Reading an antibody interface with ribosome-binding factor A, swap by swap

The surface this antibody covers on ribosome-binding factor A, from Planctomycetota, is mostly helical, with adjoining loops and a stretch of strand. Lysines sit on one side, acidic residues on the other, and a tryptophan lies between them. The binder is an Fv, with its light chain on the lysines and its heavy chain on the acids. All structures here are computed, so every effect on binding is a prediction rather than a measurement.

Target sequence: MSINIPRGKTDAVIDRILEALRAYEVDHPDARIDLYRQNPVSVRIRIIDPDFAGRSKIDRSKEVWKYLNSLSDEIQSDLSALILLTTEETSKSIANLEFEDPIPSSL

Starting design: VH: QVQLVQSGAEVKKPGASVKVSCKASGYTSTDSAIHWVRQAPGQGLEWMGYIFLGSGTASYHQNFKDRVTMTRDTSISTAYMELSRLRSDDTAVYYCARNDGKKSRFLIFAIWGQGTTVTVSS VL: DIVMSQSPSSLSASVGDRVTITCKSSQSLDDLLNYFPFLAWYQQKPGKSPKLLIYWVDNRASGVPDRFSGSGSGTDFTLTISSLQPEDFATYYCQQASKTPTFGQGTKLEIK

Predicted structure:
Amino acid sequence: MSINIPRGKTDAVIDRILEALRAYEVDHPDARIDLYRQNPVSVRIRIIDPDFAGRSKIDRSKEVWKYLNSLSDEIQSDLSALILLTTEETSKSIANLEFEDPIPSSL
Amino acid sequence: QVQLVQSGAEVKKPGASVKVSCKASGYTSTDSAIHWVRQAPGQGLEWMGYIFLGSGTASYHQNFKDRVTMTRDTSISTAYMELSRLRSDDTAVYYCARNDGKKSRFLIFAIWGQGTTVTVSS
Amino acid sequence: DIVMSQSPSSLSASVGDRVTITCKSSQSLDDLLNYFPFLAWYQQKPGKSPKLLIYWVDNRASGVPDRFSGSGSGTDFTLTISSLQPEDFATYYCQQASKTPTFGQGTKLEIK
């Protein structure tokens, strides 16, 4: 499984998002995905996918949202970060550093 | 087809409260968000917050959080927005709105109510 | 909140003209942590509710004529009407939904 939950317990929202992301992994087998609940109103996703190379942020977002668009409005309201990087971009992104050493949220 | 039908116009004095209703007809899901957007005369659009009809969970814009309450009645598929301690600059048309049922567009307003004029005058 | 600034505030054009309305965000919508390019355009006629024209920067809503198109990225977004029709007289608003929804102040389009 290339989907990692680096912190926190799963919940119903995480489980539904995980189902959608598993479908993404079928079509994007080289992708690495991190998914976690930061606080009661915040879920964060990072996708590192070499298939993003040469694609704009809008095009990457549209591709990923093909898989997320079945999620309910309430689940989508919990999603606070969707970070879409190539492997090469991971060394240059401050948002990626937050996934590797997350800053605690004071909710 | 989903339609949003709002309650009628209201005239209020400063300091009062107003409660506007928004009934969803053609209802297909309890997890729909109903958003509230207002428009002062001759002005643009201002988002106030939303409520999920199913859970009743609401989220308010910071500018309104101390004066707005959003509720719903699932048995009649109706959302309510109550604004308290009214001021003359709360005079506006108040709209409810939602997405078109394609859930990836949660914060995109494809379906709008007809609007409710609220006039606050002494 | 992200401020959306529209230009121009008003304009007059003739039937058949190509019309361009711009919308500028106070911060890049592409650089937001969400990667949610939720940028929309609405048309509003006097006394009526707004009508969705464009969502996700460049996707036309159902039933919207193909003379309406959207484009842009980062902080700069554009609505284009390729051949203006008499029924296009209205006020146009952009809206971002990458964060708390905010609207531009509007562009009033008058037909000469």

Binder residues carry H: for the heavy chain or L: for the light chain, and residues without a prefix belong to the target. Numbering runs sequentially along each chain. Each candidate is built on the current lead, the best design so far, and compared with it.

The first candidate carries H:R105->T in CDR-H3, and its predicted engagement of the target intensifies. The arginine only grazes Q76, whereas the threonine rests against W65, the helical tryptophan. A short, branched side chain may fit beside that ring more easily than a long, charged one. This candidate becomes the current lead.

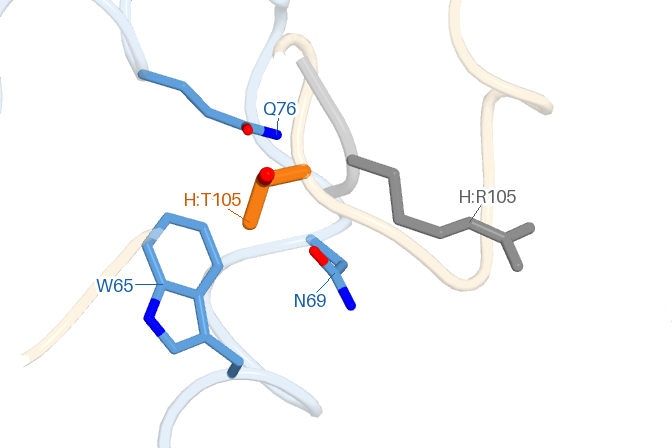
H:R105->T near W65, N69 and Q76, with the old side chain in gray, the new one in orange and target residues in blue. Here and below, any dashes link polar atoms that lie close in one sampled model; the description keeps to bonds found in a majority of the models.

The model says H:T57->R, in CDR-H2, leaves the strength of the interface about the same. Threonine hardly reaches E74, while arginine forms salt bridges with E74 and D78 and a hydrogen bond to S77. The cost of pinning down a flexible side chain and stripping water from the charges may cancel those gains. The swap is not kept.

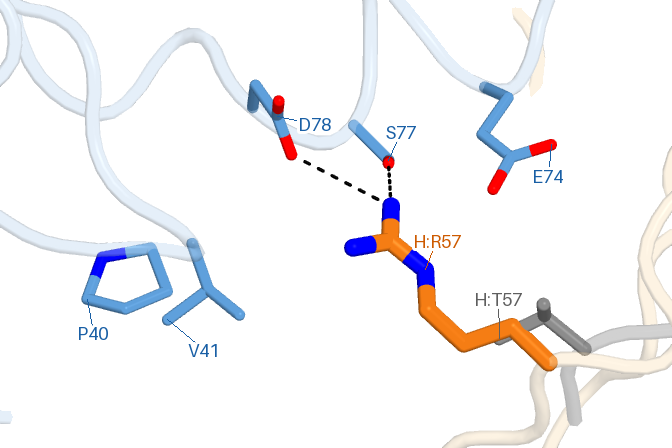
H:T57->R with target residues E74, S77 and D78.

Under H:S55->Y in CDR-H2 and L:D30->E in CDR-L1, predicted affinity goes down. Tyrosine lies against E74 but loses the hydrogen bond that serine makes to it. Glutamate still touches K57, without the backbone hydrogen bond seen with aspartate. Either loss could matter, and the pairing cannot tell us which. The current lead stands.

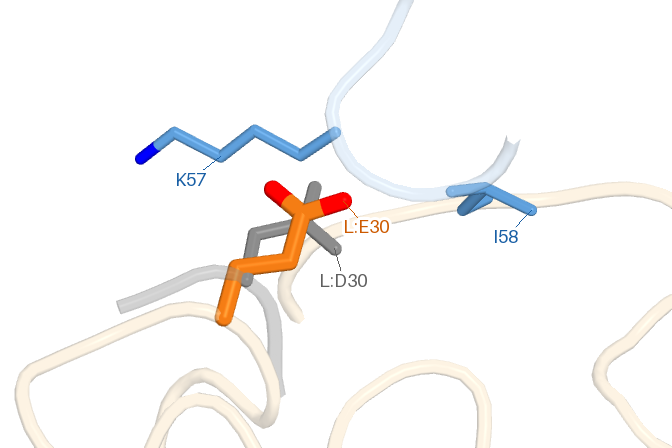
L:D30->E beside target residues K57 and I58.

For H:F52->R in CDR-H2 together with H:F106->R in CDR-H3, the model reports severely impaired binding. In the current lead, both phenylalanines lie against D73 and S77, with H:F52 also reaching E74 and H:F106 reaching Q76. The variant cannot be placed reliably on the target, so there are no new contacts to read. Arginine looks like a natural partner for an acidic helix, but one or both rings probably supply a fit that charge cannot replace. Both swaps are dropped.

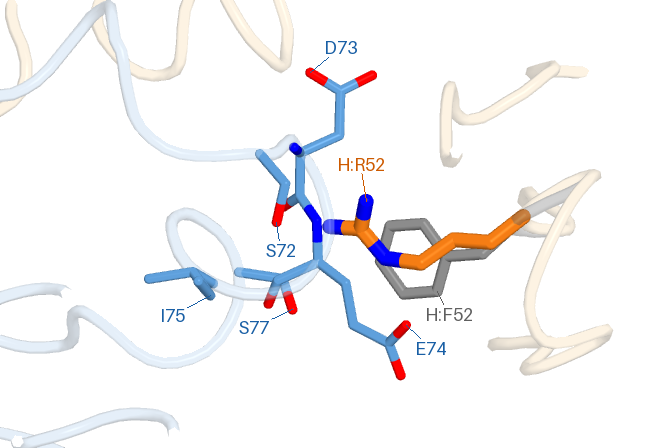
H:F52->R near D73, E74 and S77, with the variant laid onto the earlier design's pose.

Once H:N99->R in CDR-H3 and L:L33->E in CDR-L1 are in place, binding is expected to increase. The asparagine's hydrogen bond to D73 becomes a salt bridge, and the arginine also donates hydrogen bonds to the backbone of N69 and L71. On the light chain, a leucine that only brushes R44 and S80 gives way to a glutamate that forms a salt bridge with R44, on a strand. Both swaps pair opposite charges, though neither can be credited alone. Both go into the current lead.

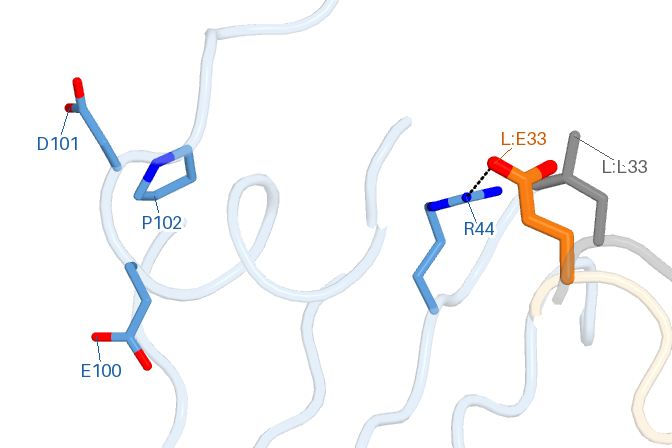
L:L33->E with target residues R44, E100, D101 and P102.

L:N59->D, applied to CDR-L2, yields a binder predicted to match the current lead. A hydrogen bond to K62 turns into a salt bridge, but L:F36 loses contact with L82 and L:W56 with N69. Those losses may offset the gain, and K62 already has an acidic partner in L:D58. The asparagine stays.

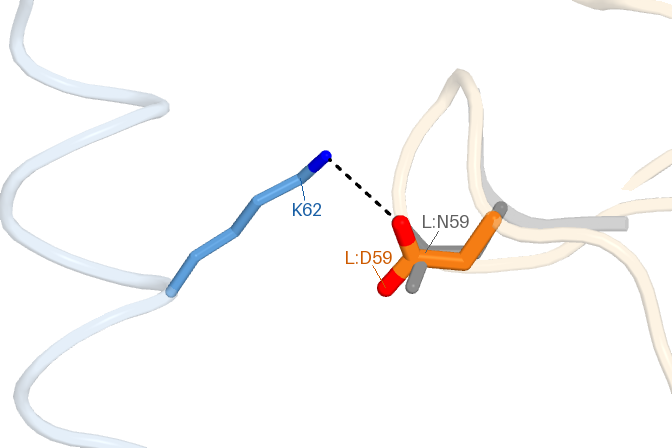
L:N59->D beside target residue K62.

With L:D30->N in CDR-L1 and L:D58->I in CDR-L2, modeled engagement wanes sharply. The asparagine trades packing against K57 for a backbone hydrogen bond to it. The isoleucine gives up the salt bridge to K62 and merely skims D59, while L:Y35 loses its contact with L84. Removing two negative charges from beside the lysines is a plausible cause, though the share of each swap is unknown. Neither is kept.

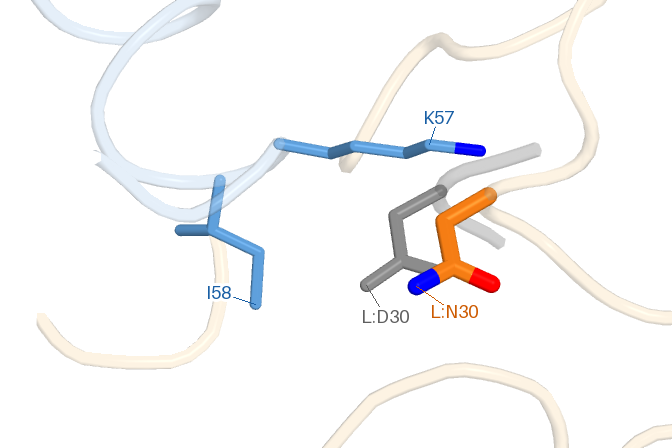
L:D30->N with target residues K57 and I58.

According to the model, H:K102->S in CDR-H3 leaves binding essentially intact. Lysine leans on S70 in a target loop, and the shorter serine makes only a glancing contact with N69. The lysine's contact appears to be worth little, but removing it brings no benefit, so the current lead is unchanged.

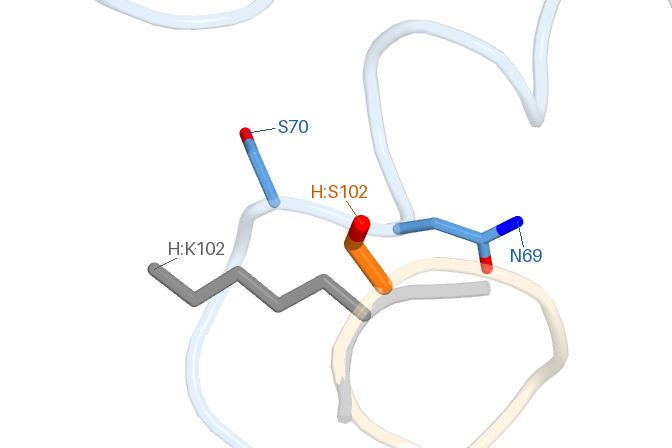
H:K102->S beside target residues N69 and S70.

Under L:F36->M in CDR-L1, computed affinity holds steady. Phenylalanine touches W65, A81 and L82, and methionine keeps only W65, while H:S104 gains a backbone hydrogen bond to N69. A hydrophobic side chain against the tryptophan may be enough here, or the new bond may compensate. The swap is not carried forward.

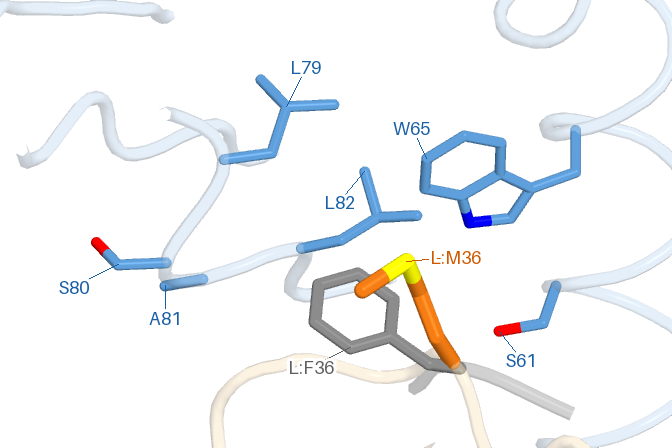
L:F36->M among target residues W65, L79, A81 and L82.

For L:Y35->A, also in CDR-L1, the model returns improved binding. Tyrosine sits against K57 and L84, with a backbone hydrogen bond to S61. Alanine instead nestles by L79 and A81, with a backbone hydrogen bond to W65. Its neighbors change too: L:L32 gains a backbone hydrogen bond to K57, both L:L32 and L:E33 reach I83, and L:F36 lets go of L82. Removing the bulky ring seems to let the loop settle differently along the target's strand. This candidate becomes the current lead.

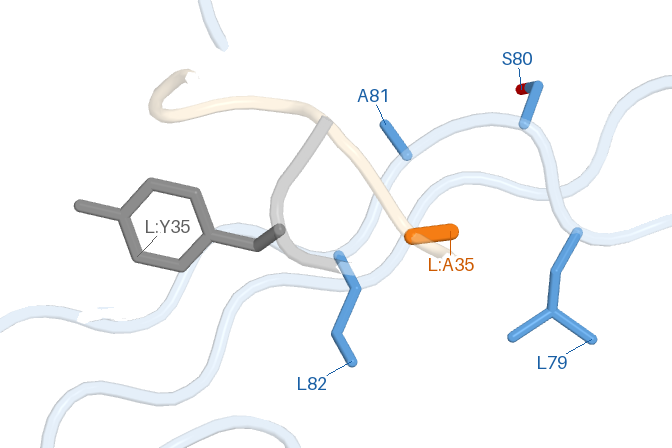
L:Y35->A near L79, S80, A81 and L82, with the old binder laid onto the new pose.

Once L:E33->R reverses a charge in that loop, binding is expected to stay level. The salt bridge to R44 is replaced by one to E98, and the arginine also touches A95, while L:L32 slips off I83. Both glutamate and arginine contact I83 and make a backbone-to-backbone hydrogen bond with L82. The position probably tolerates either charge because each finds a partner and the backbone bond survives. The current lead keeps its glutamate.

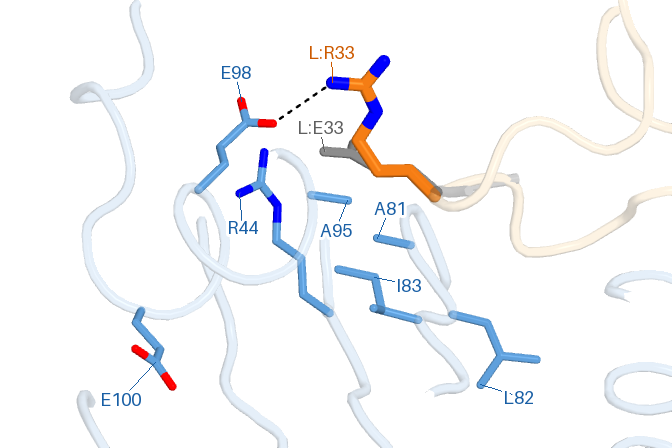
L:E33->R with target residues R44, L82, I83, A95 and E98.

L:K99->G, applied to CDR-L3, gives a binder modeled as equivalent to the current lead. Neither lysine nor glycine holds a consistent contact with the target, which likely explains why the side chain can go without consequence. The swap is set aside.

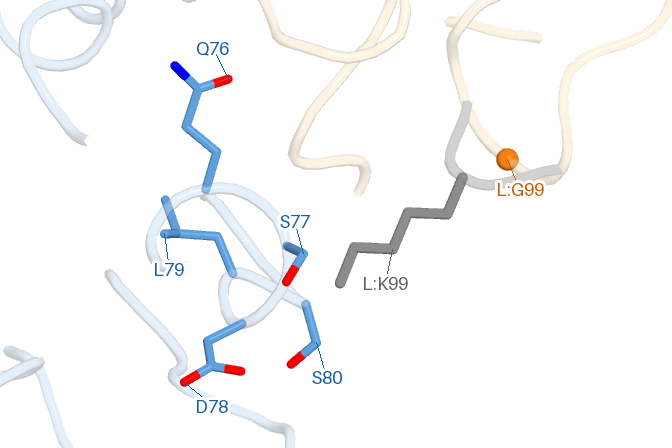
L:K99->G with the target stretch from Q76 to S80.

With L:K99->M at the same position, predicted engagement remains unchanged. Methionine just reaches S77, apparently too lightly to matter. Charged, minimal and hydrophobic residues all fare alike here, which suggests a position on the fringe of the interface. The lysine stays.

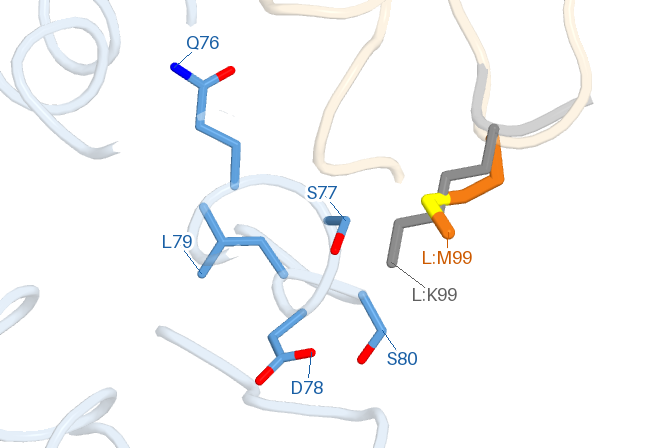
L:K99->M with target residue S77 and its neighbors.

H:K102->S comes up again, now on a lead containing L:A35, and the model says it leaves the interface about as strong as before. Both lysine and serine make a backbone hydrogen bond to N69, and only the contact with S70 disappears. As before, the long side chain seems dispensable. The swap is not adopted.

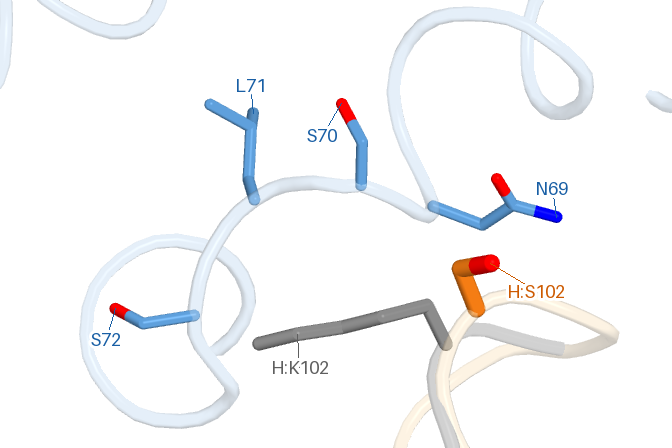
H:K102->S with target residues N69, S70, L71 and S72.

The best design overall combines H:N99->R, H:R105->T, L:L33->E and L:Y35->A. It is predicted to bind far better than the starting design, and its interface is modeled with confidence.

Final design: VH: QVQLVQSGAEVKKPGASVKVSCKASGYTSTDSAIHWVRQAPGQGLEWMGYIFLGSGTASYHQNFKDRVTMTRDTSISTAYMELSRLRSDDTAVYYCARRDGKKSTFLIFAIWGQGTTVTVSS VL: DIVMSQSPSSLSASVGDRVTITCKSSQSLDDLENAFPFLAWYQQKPGKSPKLLIYWVDNRASGVPDRFSGSGSGTDFTLTISSLQPEDFATYYCQQASKTPTFGQGTKLEIK

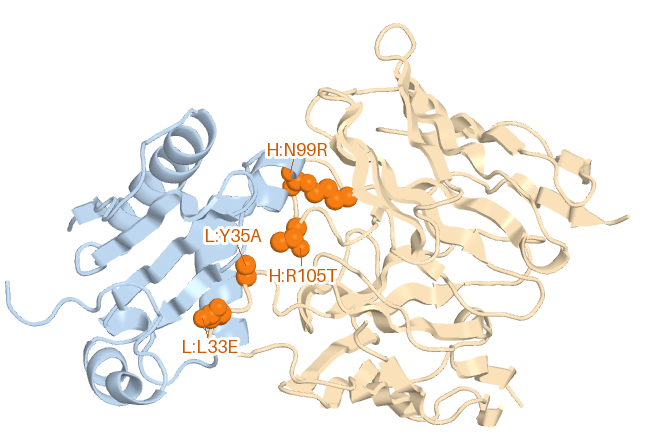
The whole final complex, with the target in pale blue, the binder in pale orange and the side chains that differ from the start as orange spheres.

On the target's acidic side, the predictions favor a mix of rings and well-placed polar groups. H:F52 and H:F106 lie along the helix bearing D73, H:S55 hydrogen bonds to E74, and H:R99 ties D73 to the nearby target backbone. Support for each comes from paired swaps, so their individual weights are uncertain. Around W65, the favored arrangement is a compact threonine at H:105 and a hydrophobic residue, phenylalanine or methionine, at L:36. L:F38 and L:W56 also cover the tryptophan, though neither is varied.

On the lysine side, the predictions favor keeping the aspartates L:D30 by K57 and L:D58 by K62. Along the strand, they favor a small alanine at L:35 and accept a long side chain of either charge at L:33, while L:99 and H:102 tolerate the swaps tried. They argue against trading both heavy-chain rings for arginine, neutralizing both aspartates, or enlarging H:S55 and L:D30 together. An extra salt bridge alone, as at H:57 or L:59, brings no predicted gain: this surface seems to ask for loops that fit its shape as well as its charges.